Q: What surface does this nanobody cover on its target, a GIY-YIG domain-containing protein from Pseudomonadota?
The target sequence is: MRERTPCVYILASRPRGTLYIGVTSDLPGRLYQHRNGVTAGFVARYNVQRLVYFETCEAMDGAIAREKQLKRWHREWKLNLIERANPEWNDLASGLGIAEPLSPGD
The starting nanobody is: QVQLQESGGGLVQAGGSLRLSCAASGSTFRIYNMGWYRQAPGKEREFVAGIPSSGSPSYADSVKGRFTISRDNDTVYLQMNSLKPEDTAVYYCAADAASKGGSGYPGLYWGQGTQVTVSS

This is the structural model for those sequences.
Amino acid sequence: MRERTPCVYILASRPRGTLYIGVTSDLPGRLYQHRNGVTAGFVARYNVQRLVYFETCEAMDGAIAREKQLKRWHREWKLNLIERANPEWNDLASGLGIAEPLSPGD
Amino acid sequence: QVQLQESGGGLVQAGGSLRLSCAASGSTFRIYNMGWYRQAPGKEREFVAGIPSSGSPSYADSVKGRFTISRDNDTVYLQMNSLKPEDTAVYYCAADAASKGGSGYPGLYWGQGTQVTVSS
Repeated sequence: MRERTPCVYILASRPRGTLYIGVTSDLPGRLYQHRNGVTAGFVARYNVQRLVYFETCEAMDGAIAREKQLKRWHREWKLNLIERANPEWNDLASGLGIAEPLSPGD
Repeated sequence: QVQLQESGGGLVQAGGSLRLSCAASGSTFRIYNMGWYRQAPGKEREFVAGIPSSGSPSYADSVKGRFTISRDNDTVYLQMNSLKPEDTAVYYCAADAASKGGSGYPGLYWGQGTQVTVSS
């Protein structure tokens, strides 16, 4: 059983593309849901599935506060945050053992 | 921990100018972006202007052409010209920073705010 760790994460449609900011206590499980079409809404509508950034937090309250903070940031500051940790915009999900998602039309 | 100290707020007539300053201190932190947000009573805090350590500044549409942000190392300035009553707000300095020697996540740090009041 995998350890549940509060996380805030950022998905992108492509490098410097559309961003989605989310929070979860189970990042691998949440990504599986996003990539296999289980979750509806913004991610599905805009095909925003590449995990480009995440932070672990000690408590869910902290992760939620961080999510709200990041959602209010100027877009360029969010892009710079991502690029400092992940300059190539790599999909970080492969390091979590998550298979690449099925694209719409694939 | 990064500390931010604003100065330069005050009361000014419409059409007037003010210059805000903000100095960041924190010997173990690298400061990346610096800038200004503002919050009017009953409204959410909104972005005004920002400037990275290298690269071009950015501005909210409502202040383009009237405000100019500049930066000298870890001190940021906001020159506010052609002020309007709608610019009345508490202006907060903001900085995005990370520990130089650690692997901690970048944080967003806020000053205590400085009041800008533009009388009609």

A: Numbering sequentially along each chain, it covers the target's W73 and H74 in a loop, the helical residues R66, W77, N80, L81 and R84, and E55 and T56 on a strand. All structures and changes in binding here are computed, not measured.

Q: With the starting nanobody as the template, what does Y105F/L108F do?

A: It is predicted to weaken binding, and no reliable pose emerges. In the template's CDR3, Y105 packs against and hydrogen bonds to the target's T56, while L108 rests on Q69, W73 and W77. Phenylalanine removes a hydroxyl at 105 and adds bulk at 108; either could matter.

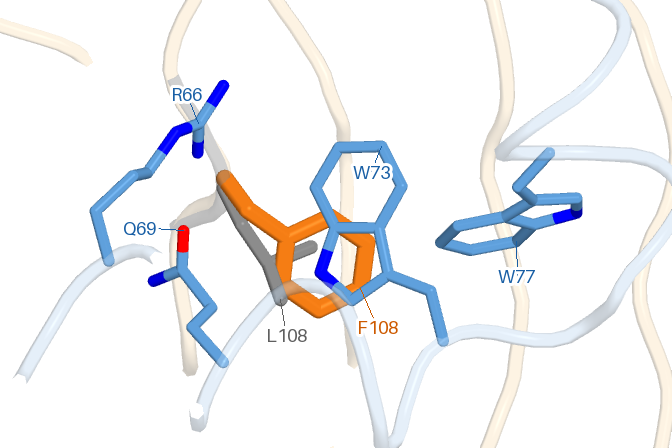
L108F, overlaid on the template's pose, near R66, Q69, W73 and W77, with the old side chain gray, the new one orange and target residues blue. These views use one predicted model apiece and draw its polar contacts as dashes; the text follows the consensus of the predictions, so the two can differ.

Q: What about M34Q/D96S?

A: The pair is predicted to weaken binding, leaving the pose uncertain. M34 in CDR1 only grazes the target's W77, but D96 in CDR3 packs on W73 and forms a salt bridge with R84. Neutral serine cannot supply that charge, a plausible cause.

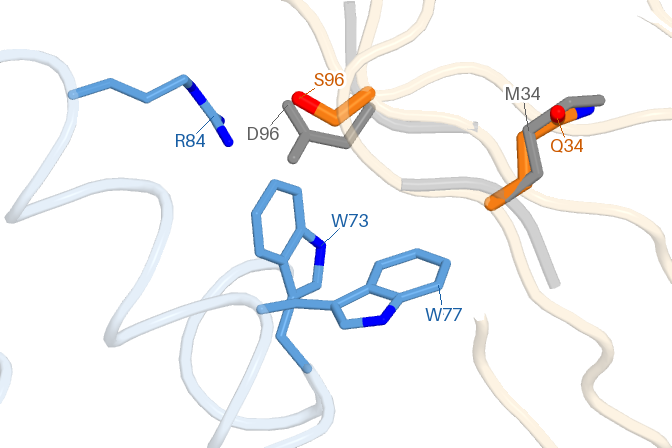
M34Q/D96S, overlaid on the template's pose, with target W73, W77 and R84.

Q: And N33T/Y105K?

A: This too is predicted to weaken binding, without a dependable pose. N33 in CDR1 lies against the target's W77 and hydrogen bonds to N80. Threonine may not reach as far, and lysine lacks the ring that Y105 lays on E55 and T56.

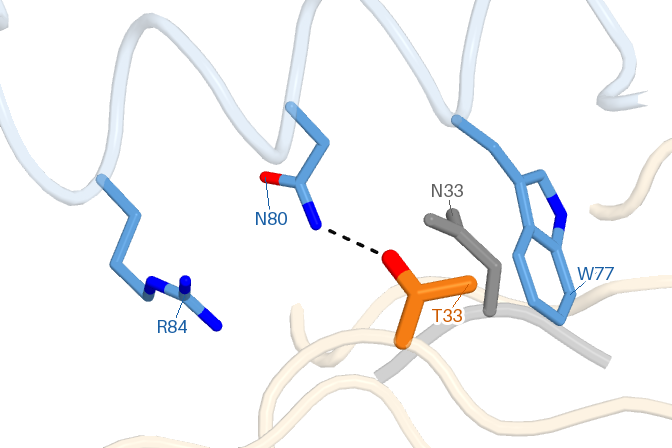
N33T beside target W77, N80 and R84.

Q: How does G50L fare?

A: Leucine here is predicted to weaken binding, and the complex cannot be modelled with confidence. G50 in CDR2 just brushes the target's W77, so there may be little room for a side chain.

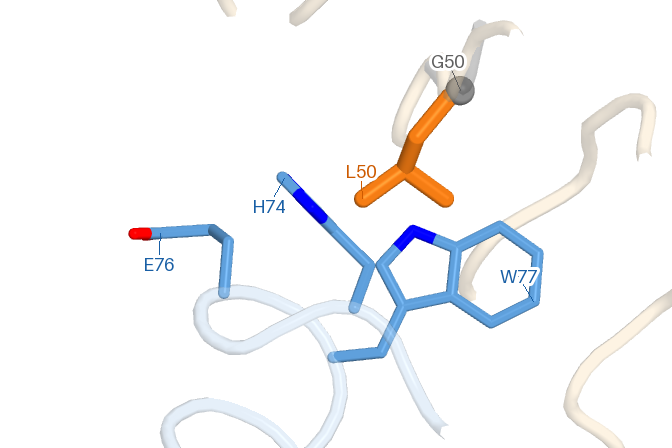
G50L, overlaid on the template's pose, with target H74, E76 and W77.

Q: What comes of S58G/Y105F?

A: Together they are predicted to weaken binding, with no trustworthy pose. S58 in CDR2 hydrogen bonds to the target's H74, as Y105 does to T56. Each substitution deletes a hydroxyl, and their effects cannot be separated.

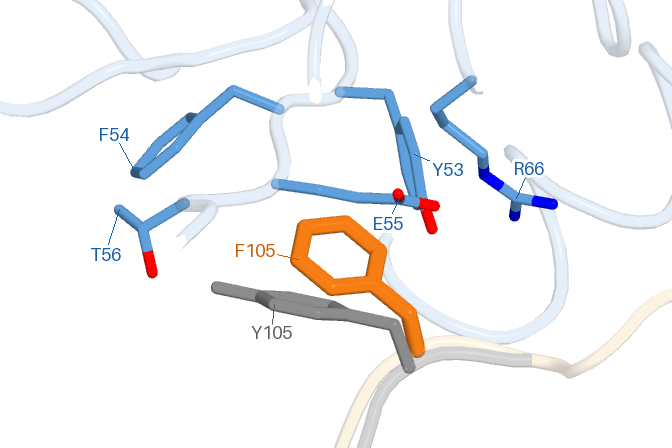
Y105F, overlaid on the template's pose, with target Y53, E55, T56 and R66.

Q: And D96S/P106H?

A: This trial is predicted to weaken binding, and the pose is again in doubt. Serine gives up the charge facing the target's R84. P106 in CDR3 packs on L81 and hydrogen bonds through its backbone to R66, a spot that histidine might crowd.

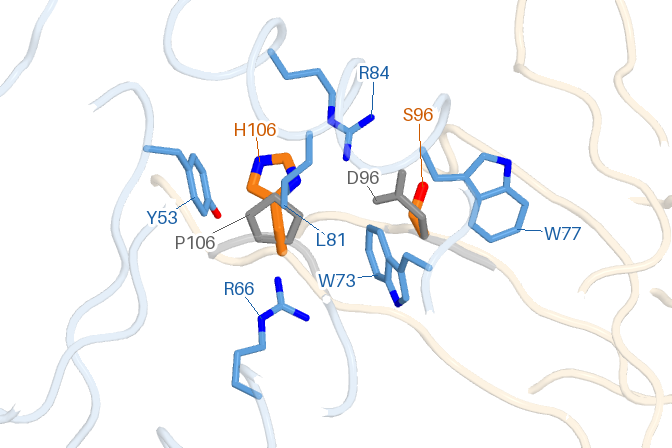
D96S/P106H, overlaid on the template's pose, with target R66, W73, L81 and R84.

Q: What does Y32Q do?

A: It is predicted to weaken binding and yields no convincing pose. Y32 in CDR1 packs on the target's R84. Aromatic rings make good partners for arginine's flat, charged end, which may be why glutamine falls short.

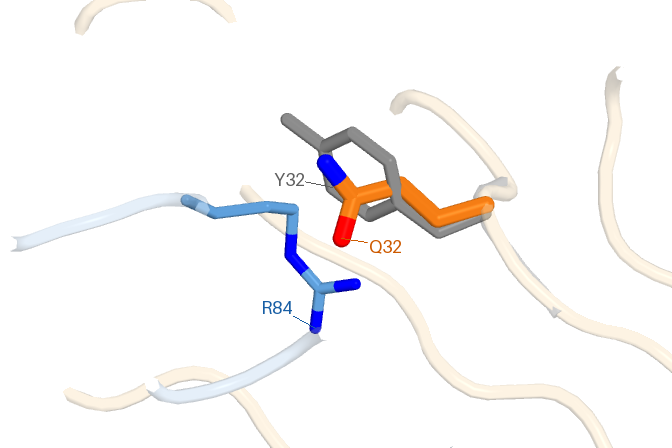
Y32Q, overlaid on the template's pose, with target R84.

Q: What about D96E?

A: It is predicted to strengthen binding greatly, and this variant becomes the template. Both acids pack on the target's W73 and form a salt bridge with R84, so the contacts alone do not explain the gain. Glutamate's extra methylene may let the charge reach R84 more comfortably.

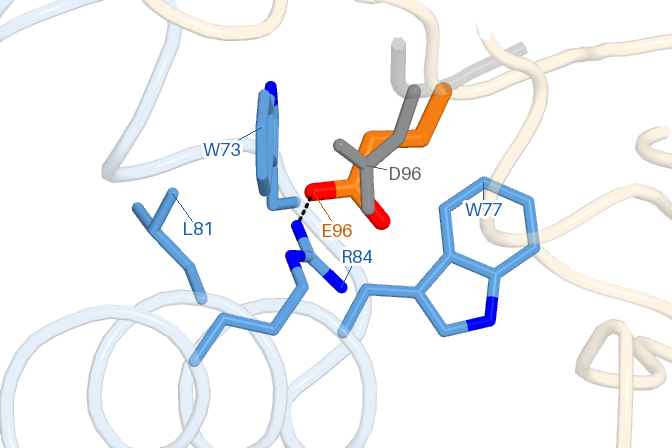
D96E among target W73, W77, L81 and R84.

Q: And N33D on that template?

A: The substitution is predicted to weaken binding sharply, with no reliable pose. In this template, N33 hydrogen bonds to both W77 and N80 of the target. Aspartate keeps the shape but swaps a hydrogen bond donor for a negative charge, suggesting that the neutral amide matters.

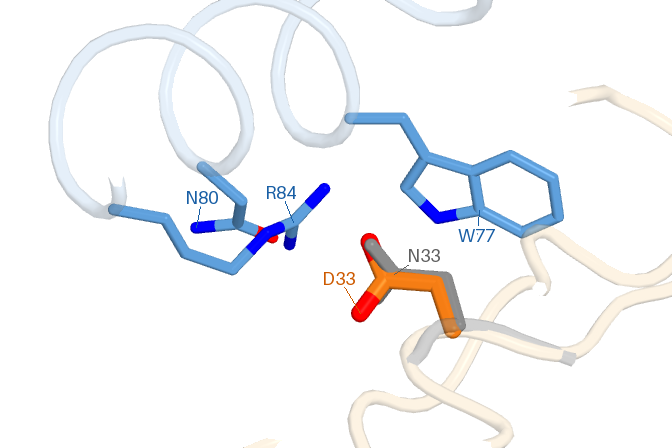
N33D, overlaid on the template's pose, with target W77, N80 and R84.

Q: How does P52L/P106S turn out?

A: The pair is predicted to strengthen binding, and both substitutions join the template. P52 in CDR2 has no consistent contact, whereas leucine reaches the target's E76 and N80. S106 keeps the backbone bond to R66 but gives up the packing on L81. Elsewhere, the binder's Y37 loses contact with H74 and W77, and its A94 with W77. The new leucine packing may outweigh these losses, though neither substitution is tested alone.

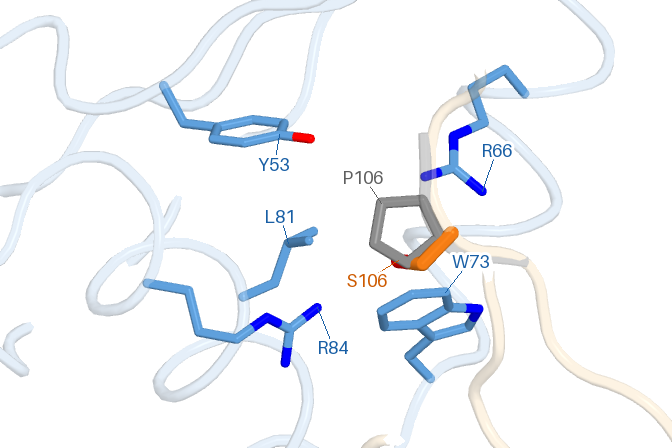
P106S with target R66, W73, L81 and R84.

Q: What follows from S58D/L108I?

A: These are predicted to strengthen binding, and the template takes on both. D58 keeps the hydrogen bond to the target's H74 and also packs against it; a carboxylate is a good acceptor for histidine. I108 rests on W73 and W77 just as leucine does. The visible gain is at 58, but the credit could be shared.

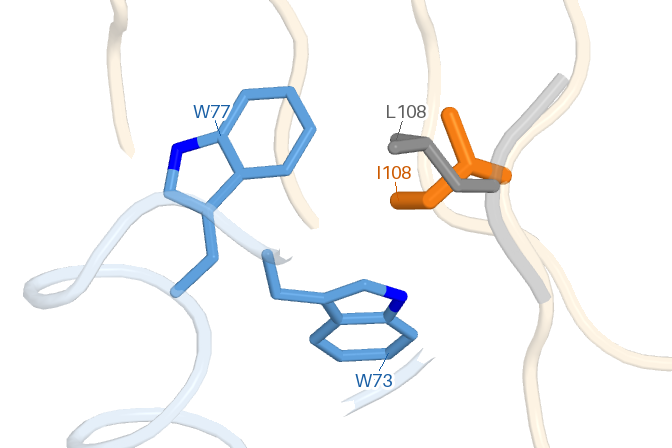
L108I against target W73 and W77.

Q: What does M34W do?

A: Tryptophan is predicted to weaken binding substantially. Like methionine, it hardly reaches the target's W77, yet the pose shifts and the binder's L52 loses contact with E76. The large ring may disturb the nanobody's own packing.

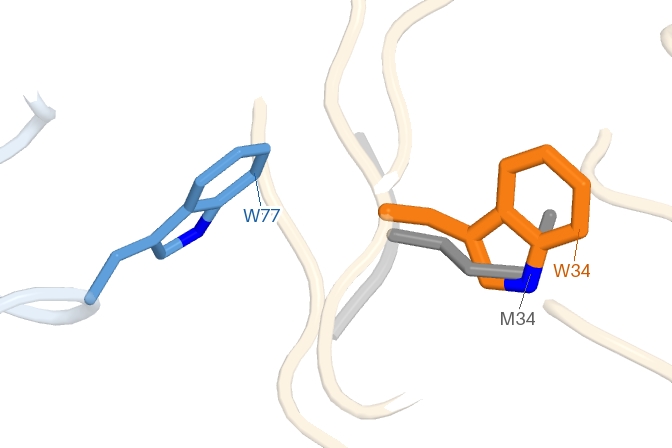
M34W near target W77.

Q: And N33D/E96Y?

A: That combination is predicted to weaken binding severely, leaving no credible pose. The template's E96 packs on the target's W73 and W77 and pairs with R84, whose charge tyrosine cannot balance. N33D is unfavorable alone on an earlier template, so tyrosine's share is unclear.

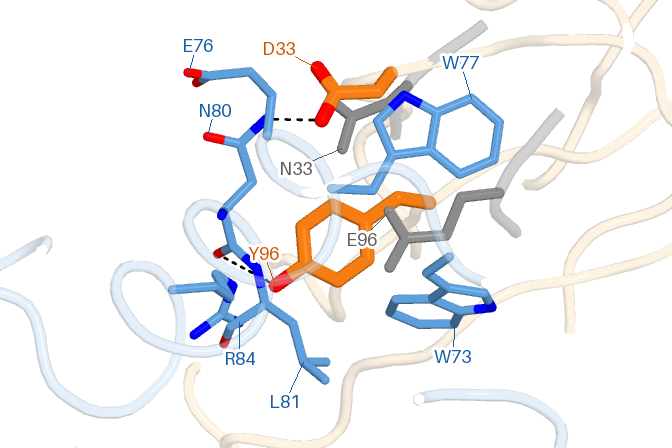
N33D/E96Y with target W73, W77, N80 and R84.

Q: What about N33T/E96D?

A: It is predicted to weaken binding by a wide margin, and the pose is uncertain. Threonine replaces the amide that bonds to the target's N80, while aspartate shortens the acid facing R84. That reverses the favorable D96E, consistent with length mattering as well as charge.

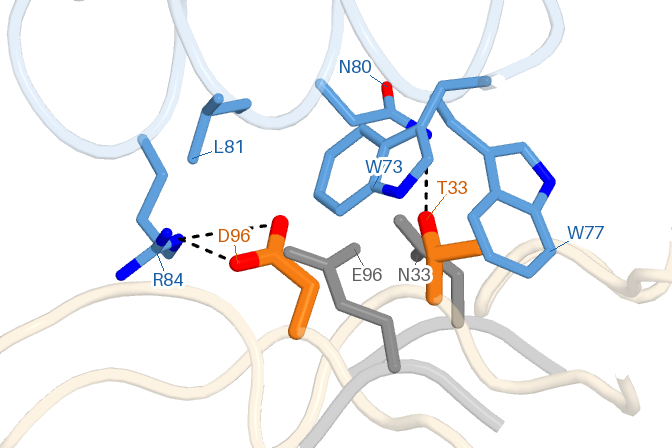
N33T/E96D with target W73, W77, N80 and R84.

Q: How does S106G/I108L fare?

A: The two are predicted to weaken binding markedly. G106 still bonds to the target's R66, and L108 still touches W73 and W77. Elsewhere, the binder's Y105 gains a hydrogen bond to T56, but L52 loses E76 and E96 loses W77. Glycine's flexibility or leucine's different branching may unsettle CDR3.

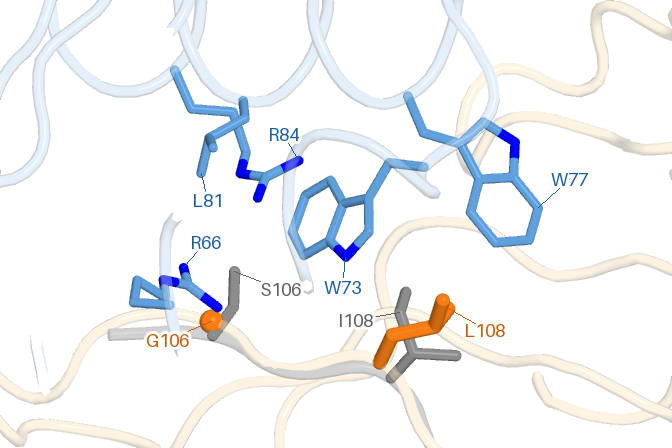
S106G/I108L with target R66, W73, W77 and L81.

Q: And E96I/S106T?

A: This trial is predicted to weaken binding heavily, with no dependable pose. Isoleucine could pack on tryptophans but cannot form a salt bridge with the target's R84, a likely cost. Threonine adds a branch beside the backbone that bonds to R66, with unknown effect.

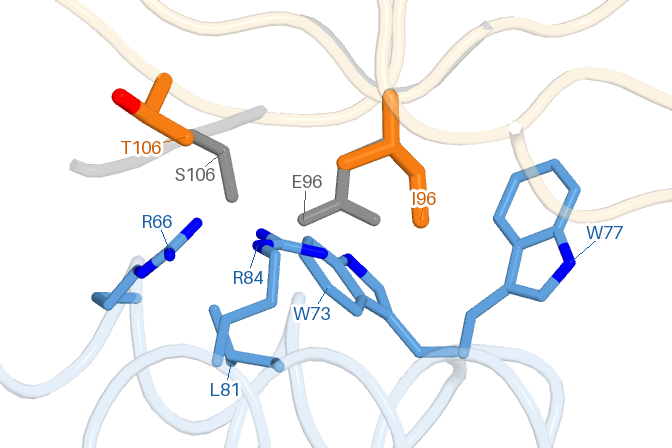
E96I/S106T, overlaid on the template's pose, with target R66, W73, W77 and R84.

Q: What does N33S do?

A: Serine is predicted to weaken binding considerably. It still packs on the target's W77, and the binder's A94 regains contact there, but the hydrogen bond to N80 disappears. That bond probably needs asparagine's reach and amide, which fits the threonine and aspartate trials too.

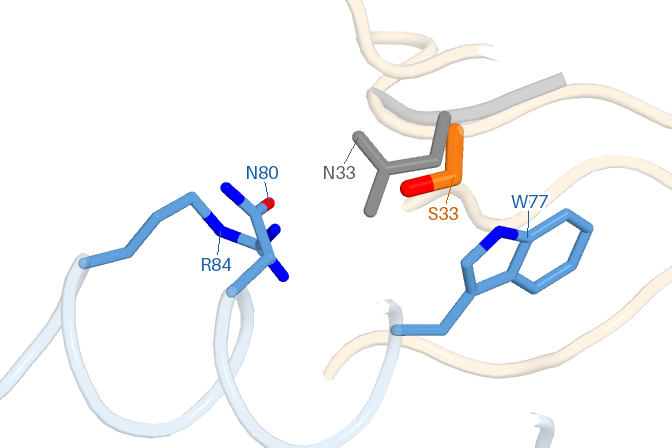
N33S beside target W77, N80 and R84.

Q: And L52P/S106G?

A: The pair is predicted to weaken binding greatly. Proline gives up the packing on the target's E76 and N80, while G106 retains the bond to R66. The binder's Y37 and A94 regain W77 and Y105 gains a bond to T56, evidently without compensating. Glycine appears in both unfavorable pairs that include it, so the loss cannot be pinned on proline alone.

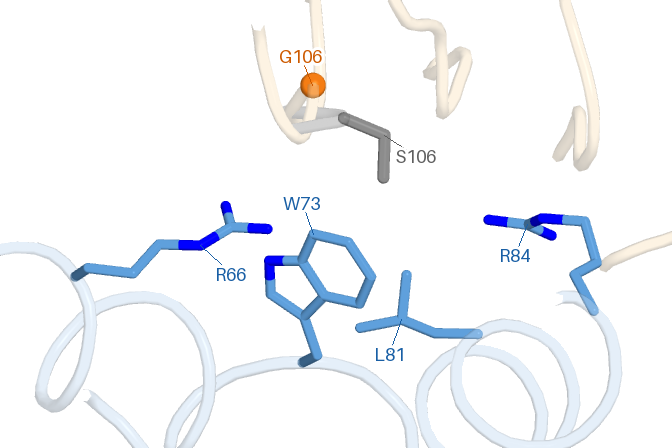
S106G with target R66, W73, L81 and R84.

Q: Which design comes out best overall?

A: The template carrying P52L/S58D/D96E/P106S/L108I. It has a confidently modelled interface and is predicted to bind far more strongly than the starting nanobody.
Its sequence is: QVQLQESGGGLVQAGGSLRLSCAASGSTFRIYNMGWYRQAPGKEREFVAGILSSGSPDYADSVKGRFTISRDNDTVYLQMNSLKPEDTAVYYCAAEAASKGGSGYSGIYWGQGTQVTVSS

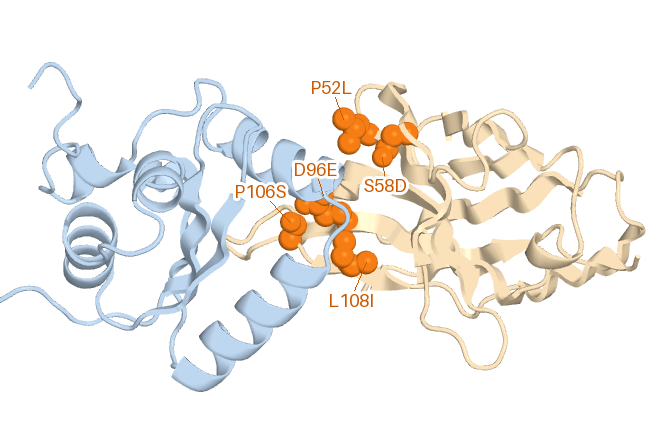
The whole final complex, with the target pale blue, the binder pale orange and side chains that differ from the start as orange spheres.

Q: What does this target want from a binder?

A: The predictions most clearly favor a long acid at binder position 96, pairing with the target's R84 and lying on W73 and W77, an asparagine at 33 bonding to N80, and an aromatic tyrosine at 32 against R84.

With support only from paired substitutions, they favor leucine at 52 on E76 and N80, aspartate at 58 on H74, isoleucine at 108 on the tryptophans, and serine at 106, whose backbone meets R66. Y105 stays on E55 and T56, and the framework's F47 on H74.

They disfavor added bulk at 34 or 50, a shorter or uncharged residue at 96, serine, threonine or aspartate at 33, and possibly glycine at 106.